User: The target is a DUF1064 domain-containing protein from Loigolactobacillus.

Target sequence: MNNSPTALNKHGRKVLIDGYKFDSQKEANFYVRFVKDSGAEFEVHPKFEIMKSFMTNCGKKIAHMVYTPDIVIYDSAGQMLHVFDIKNGFTPYAIDSAAKLRFKLFTKQYGRFVEIVVVRTHDFKTSAYLFESLKNIHVHKSINY

Starting minibinder: QDFSTEEEDELEKLMKQLYKKDPDEYKKVASYMEGGFTLPDENGKLREQTFEQIKAYLERKLAQ

The two are predicted to dock like this:
Amino acid sequence: MNNSPTALNKHGRKVLIDGYKFDSQKEANFYVRFVKDSGAEFEVHPKFEIMKSFMTNCGKKIAHMVYTPDIVIYDSAGQMLHVFDIKNGFTPYAIDSAAKLRFKLFTKQYGRFVEIVVVRTHDFKTSAYLFESLKNIHVHKSINY
Amino acid sequence: QDFSTEEEDELEKLMKQLYKKDPDEYKKVASYMEGGFTLPDENGKLREQTFEQIKAYLERKLAQ
């Protein structure tokens, strides 16, 4: 009777809240608990180009690359204040190699660190990725920092 | 489930220990809890768990 695929969450369910399709319950929880009623300007799943497309000498096009953080917070002047990427923990497994490259390219082009977020019931923890260390962990009760 | 900050700190400590001991098992447990505080029952189906149930589960894995 044991069907092991149901015990492994390989793809996560989409969670629909306020017209947004979140990639996981933890992402949706972060939005509901800390973002939606914060008063801040925000975007869910905004796309940022981090490499332009180009044509090769053989006539083939290499597609552009984008980075899509989970949530971006803006200040009153419209500047990025926080770029959030939600993960399950701060272990080395939290960020794969492709994600590390995208984070660096994003920071190079847009001048903002990606903040890795671990979502909790009453607070959340962050660590800025650019320093390649997840040891500088900060605890927050709101996004207003 | 509404876990206290102290309870979540304790679970995170146990998960960190599991990562150090057995990264593959850590990965499975993290996957089980991706959607919430759920772990497989005796039939392999994910069920919501109390803090003490998750703590006991992790402590058993750490003892193996």
């Amino acid at each position: 009777m044991n069907n092991s695929p149901t015990a492994l969450n390989k793809h996560g369910r989409k969670v629909l809240i306020d017209g947004y399709k979140f990639d996981s319950q933890k992402e949706a929880n972060f939005y509901v608990r800390f973002v939606k009623d914060s008063g801040a300007e925000f975007e869910v799943h905004p796309k940022f180009e981090i490499m332009k497309s180009f044509m090769t000498n053989c006539g083939k096009k290499i597609a552009h690359m984008v980075y899509t953080p989970d949530i971006v917070i803006y200040d009153s002047a419209g500047q990025m204040l926080h770029v959030f990427d939600i993960k399950n923990g701060f272990t080395p497994y939290a960020i794969d190699s492709a994600a590390k490259l995208r984070f660096k390219l994003f920071t190079k082009q847009y001048g903002r660190f990606v903040e890795i977020v671990v979502v909790r019931t009453h607070d959340f923890k962050t660590s800025a990725y650019l320093f390649e260390s997840l040891k500088n962990i900060h605890v927050h009760k709101s996004i207003n920092y | 489930q509404d876990f206290s900050t102290e309870e979540e700190d304790e679970l995170e400590k146990l998960m960190k220990q599991l990562y150090k001991k057995d990264p593959d098992e850590y990965k499975k447990v993290a996957s089980y809890m991706e959607g919430g505080f759920t772990l497989p029952d005796e039939n392999g189906k994910l069920r919501e768990q109390t803090f003490e149930q998750i703590k006991a589960y992790l402590e058993r894995k750490l003892a193996q």

Reply: All structures and binding effects here come from computation, not measurement.

User: If the binder's T5L+L46P variant were built, would it be expected to beat the starting design at binding the target?

Reply: Probably not; it would fall far short. Binder T5, in helix 1, grazes the target's R120, H122 and D123, while L46, in strand 2, rests against target A7. The variant has no reliable modelled placement. Leucine may crowd the target loop, or proline may disrupt the binder's strand. The starting design remains the incumbent.

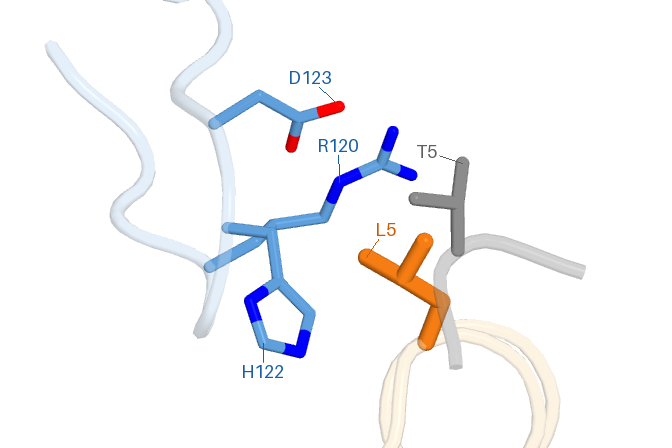
T5L beside target R120, H122 and D123, with the old side chain gray, the new one orange and target residues blue. Only one of the repeated predictions is pictured each time, with dashes for its possible hydrogen bonds; only those that persist from model to model count as bonds in the text.

User: Is T5D+E12D expected to raise or lower affinity?

Reply: It is expected to lower it sharply, so both mutations are dropped. Binder E12, in helix 1, forms salt bridges with target R120 and K125, and the shorter aspartate may not reach them. D5 would also put a negative charge near target D123. Both explanations are inferences, since the complex cannot be modelled with confidence.

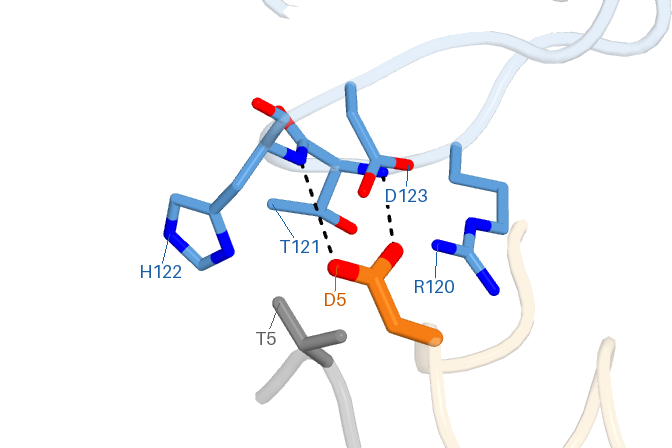
T5D with target R120, T121, H122 and D123.

User: Imagine a binder that differs from the incumbent only by E34D+F37L. How would its affinity compare?

Reply: Predicted affinity is roughly unchanged. At these binder loop positions, D34 turns a glancing contact with target N88 into a hydrogen bond, while L37 loses phenylalanine's faint touch on target T121. Elsewhere, binder E8 gains a salt bridge to target R120 but nears the like-charged D123, and binder D9 loses its bridge to target K125. Gains and losses may cancel, and the incumbent stays.

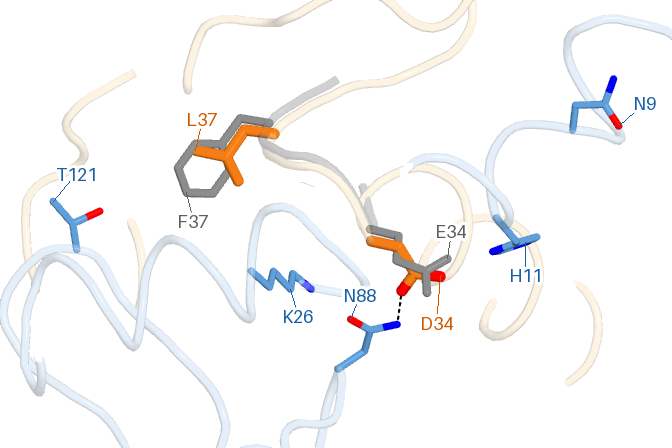
E34D+F37L with target N9, H11, K26, N88 and T121.

User: Is binding enhanced by D2Q+F3I?

Reply: Yes, it is predicted to be enhanced. In the binder's N-terminal loop, D2 hydrogen-bonds to target H122, whereas Q2 lies against T121 and H122. Binder F3 only brushes that pair, but I3 nestles against T121 and hydrogen-bonds to H122 through its backbone. A closer fit along this target loop may explain the gain, though neither mutation can take sole credit. This variant becomes the incumbent.

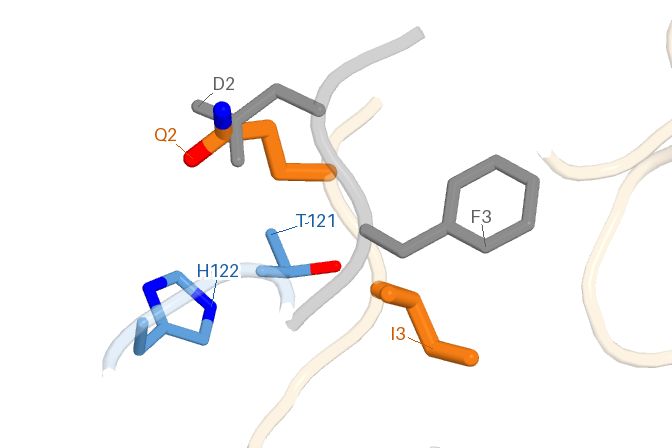
D2Q+F3I with target T121 and H122.

User: Would S4T+S31L outdo the incumbent in predicted binding?

Reply: Probably not; they would be about even, so neither mutation is kept. Binder loop position 4 skims target H122 as either serine or threonine. Position 31, in helix 2, makes no lasting contact before or after. The binder shifts, but the added bulk appears to find nothing to grip.

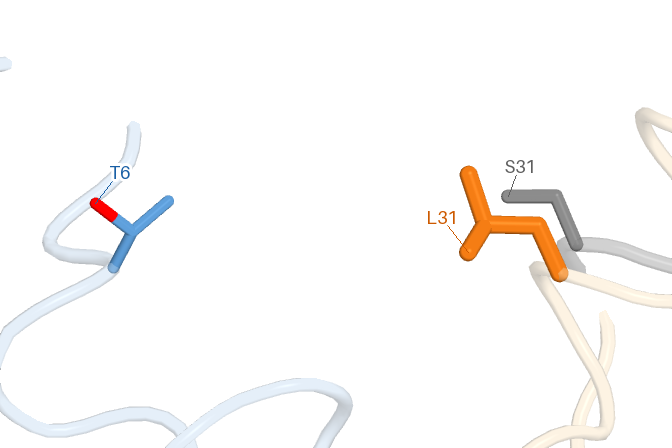
S31L with target T6.

User: Should Q2L+T5A+E34H+R47Q be affinity-enhancing or affinity-reducing?

Reply: It is expected to be reducing, and the incumbent stands. Binder L2 gives up glutamine's packing against target T121 and H122, while A5 only grazes R120 and H122. Binder H34 does settle against target S24 and N88, hydrogen-bonding to the latter. Position 47, in strand 2, stays out of contact. The binder moves, and the loss at its N-terminus may outweigh what histidine adds.

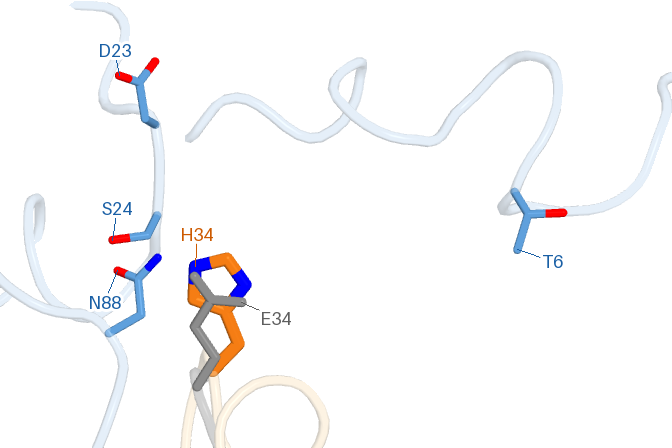
E34H with target T6, D23, S24 and N88.

User: How would affinity compare with Y26N+E34R+K45R+L46M?

Reply: Predicted affinity is lower than the incumbent's, so these are discarded. Binder Y26, in helix 2, lays its ring against target T91 and Y93. Asparagine offers a hydrogen bond to Y93 but loses that broad surface, a plausible cause of the decline. Binder R34 gains packing against target N88, while strand positions 45 and 46 have no persistent contact in either design.

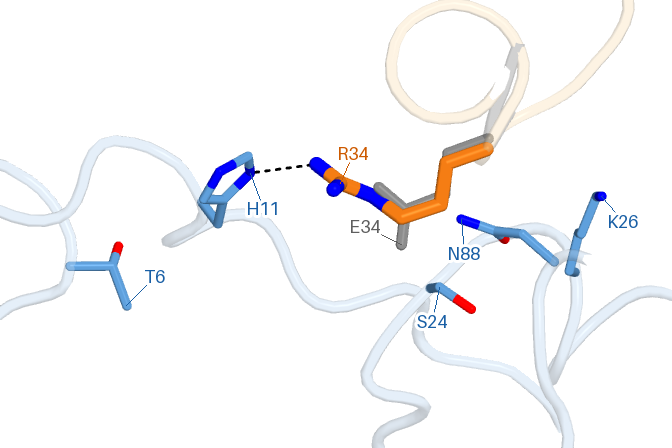
E34R with target T6, H11, S24, K26 and N88.

User: Does S31T+E34L improve binding?

Reply: No, predicted binding is greatly diminished, with no dependable docked arrangement. Binder S31 has no stable contact, and E34 only brushes target S24, K26 and N88, so the contacts do not explain a drop this large. Threonine is less suited to a helix and leucine removes a charge, but either cause is conjecture. The incumbent stays.

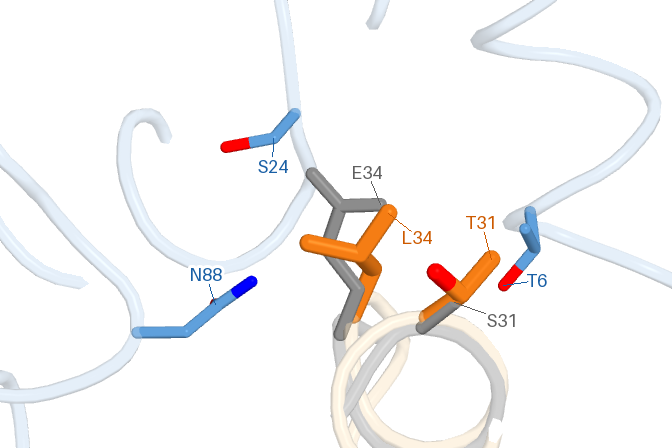
S31T+E34L laid onto the earlier design's pose, with target T6, S24 and N88.

User: Assuming Y19V+A30L were built, would it be expected to bind better than the incumbent?

Reply: Most likely, yes; its predicted binding is stronger, and it takes over as the incumbent. Binder Y19, in helix 1, covers target T91, P92 and Y93, while the smaller valine keeps only Y93. In helix 2, A30 hardly reaches target N88, but leucine fits against both N88 and A94. Binder P23 also gains packing against target Y93, and binder Y26 gains a hydrogen bond to target T91. Together the mutations seem to seat helix 2 more snugly.

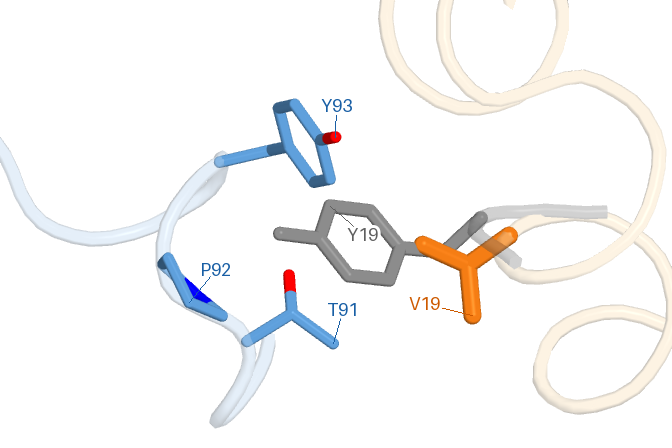
Y19V with target T91, P92 and Y93.

User: Is T5S+K13E+F37Y+K45E expected to strengthen or weaken binding?

Reply: It is expected to strengthen it, and all four mutations carry forward. Where threonine makes only light contact, binder S5 forms a backbone hydrogen bond with target R120. The binder shifts, and its E8 gains a salt bridge to R120 and packing against T121, though it nears target D123. Binder I3 loses packing with T121, as does E12 with R120.

Binder Y37 just skims target T121, as phenylalanine does. E13 and E45 make no lasting contact, but the extra negative charge could suit this lysine-rich target. No single mutation's share can be isolated.

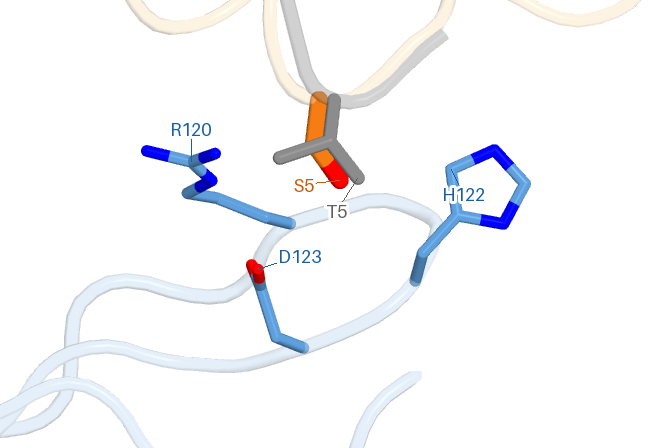
T5S with target R120, H122 and D123.

User: Picture the incumbent with S4N+E8N+T38E+L46Q. How would its affinity compare?

Reply: It is predicted to be far lower, with no credible bound position, so the incumbent holds. Binder E8, in helix 1, pairs with target R120 and hydrogen-bonds to both the side chain and backbone of T121. Asparagine is shorter and uncharged, making it the leading suspect. By comparison, binder S4 and L46 merely graze target H122 and P5, respectively, and T38 has no regular contact.

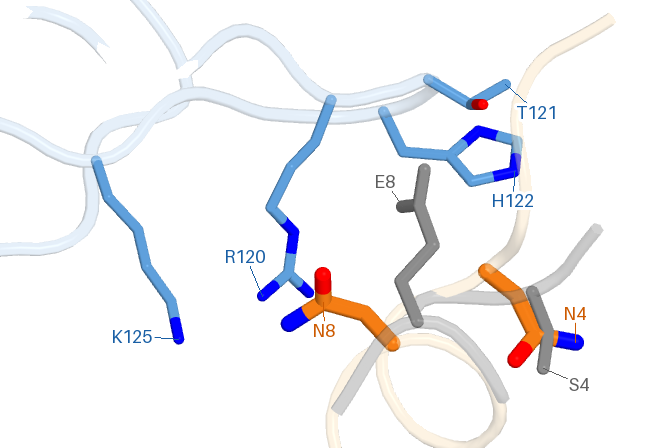
S4N+E8N laid onto the earlier design's pose, with target R120, T121, H122 and K125.

User: Is binding enhanced by P23V+E34L?

Reply: No, it is predicted to be diminished, and the pair is dropped. Binder V23, in helix 2, meets target Y93 as proline does, and L34 remains as peripheral as glutamate near target K26 and N88. However, binder L30 loses its contact with Y93, which hints at a poorer seating of the helix.

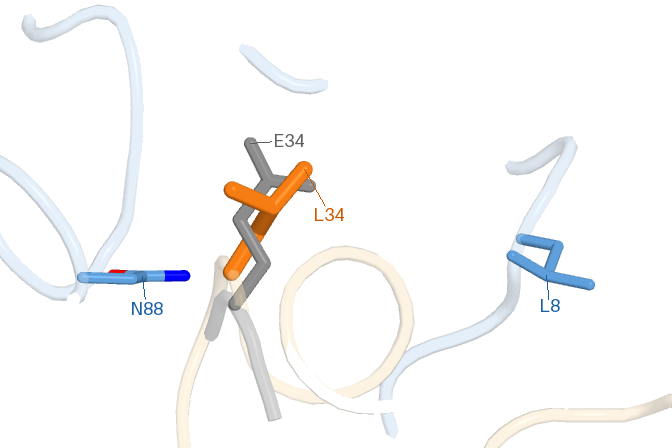
E34L with target L8 and N88.

User: Would Y26F+Y37W be predicted to beat the incumbent at binding?

Reply: Probably not; it would fall well short, and no trustworthy complex emerges. Phenylalanine keeps binder Y26's ring but lacks the hydroxyl that presumably supplies its hydrogen bond to target T91. Tryptophan adds bulk where binder Y37 only brushes target T121. Either could be responsible, and neither is kept.

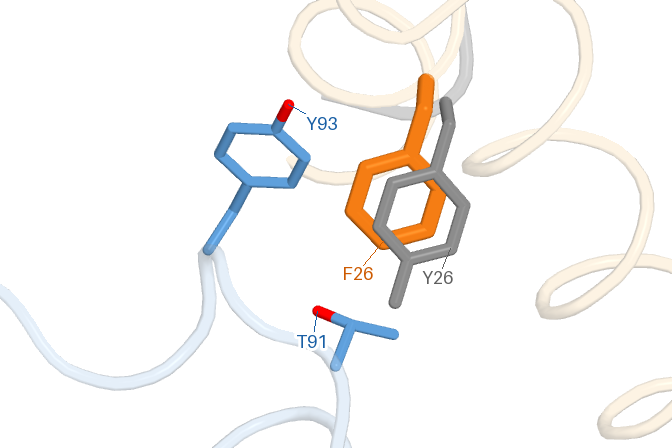
Y26F with target T91 and Y93.

User: Is I3L+K27R+E34K+L46P expected to help or hurt affinity?

Reply: It is expected to hurt it greatly, leaving the incumbent in place. Binder L3 keeps the backbone hydrogen bond to target H122, but R27, in helix 2, loses lysine's packing against target Y93. Binder K34 sits near target K10, H11 and K26, where repulsion is possible, and P46 loses a faint touch on target P5. As the binder shifts, its L30 leaves Y93 and its M33 loses a backbone hydrogen bond to target K26.

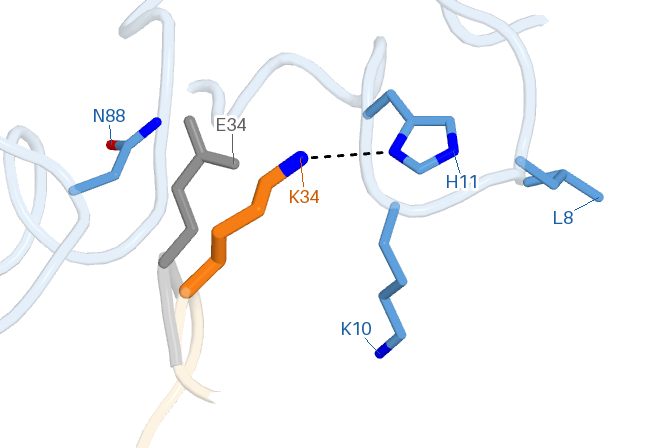
E34K with target L8, K10, H11 and N88.

User: How would a version differing only by Y26G+L30V compare in affinity?

Reply: Its predicted affinity is much lower, so it is set aside. Binder G26 loses all of tyrosine's contacts with target T91 and Y93, and glycine may also loosen the helix. Binder V30 only grazes target G89, whereas leucine spans N88, Y93 and A94. The binder moves, with its P23 leaving Y93 and its M33 losing the bond to target K26. This patch appears to need larger side chains.

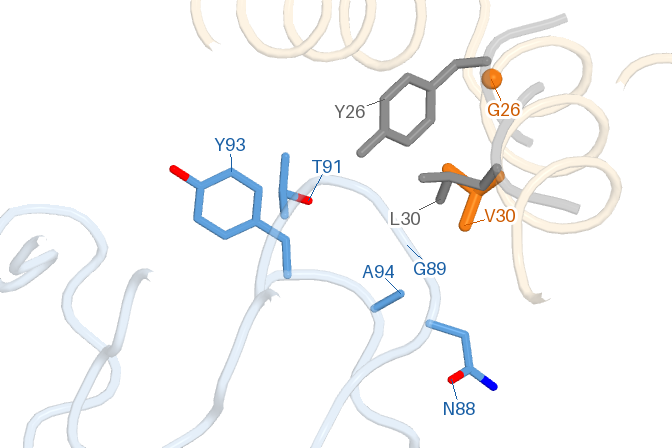
Y26G+L30V with target N88, G89, T91, Y93 and A94.

User: Does I3F+L30A enhance binding?

Reply: No, predicted binding is greatly diminished, and the incumbent stays. Both mutations restore starting residues. Binder F3 preserves the backbone hydrogen bond to target H122, but A30 loses leucine's hold on N88, Y93 and A94, and the binder shifts. That points toward position 30, although phenylalanine may contribute.

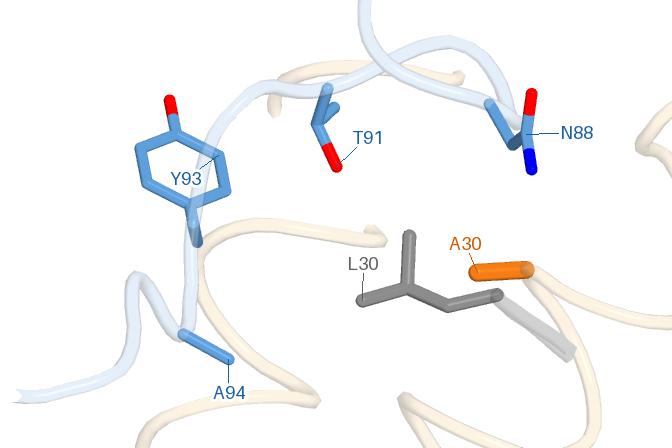
L30A with target N88, T91, Y93 and A94.

User: Which design is best overall, and what does this target want from a binder?

Reply: The best carries D2Q+F3I+T5S+K13E+Y19V+A30L+F37Y+K45E. It is predicted to bind far better than the start, with a confidently modelled interface.

Final sequence: QQISSEEEDELEELMKQLVKKDPDEYKKVLSYMEGGYTLPDENGELREQTFEQIKAYLERKLAQ

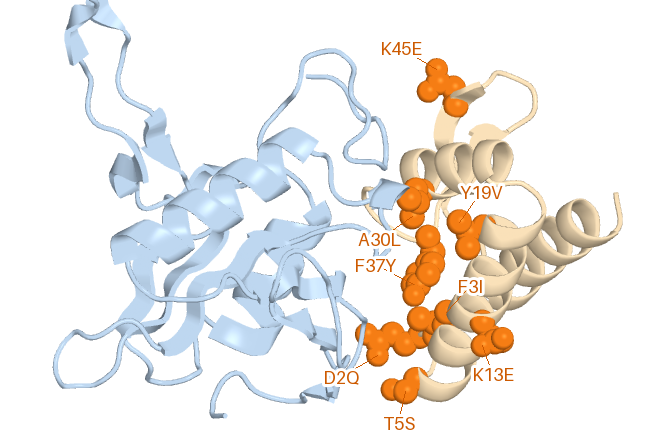
The whole final complex, with the target pale blue, the binder pale orange and side chains that differ from the start as orange spheres.

The predictions favor gripping two patches. At the target's R120 to K125 stretch, they favor acidic side chains on helix 1: binder E8 engages R120 and T121, while D9 and E12 pair with R120 and K125. Binder Q2 lies against T121, and I3 and a small S5 make backbone hydrogen bonds to H122 and R120, respectively.

Around target Y93, they favor close, largely nonpolar packing from binder V19, P23, Y26, K27 and L30. Tyrosine at 26 offers both a ring and a hydrogen bond to target T91, and leucine at 30 reaches target N88 and A94. Nearby, binder M33 bonds through its backbone to target K26.

The predictions argue against shortening binder E8 or E12, replacing Y26, shrinking L30, placing leucine or aspartate at 5, or putting proline at 46. At 34, only the acidic residues appear in designs that hold their ground. Since every trial combines mutations, these preferences for individual positions remain inferences.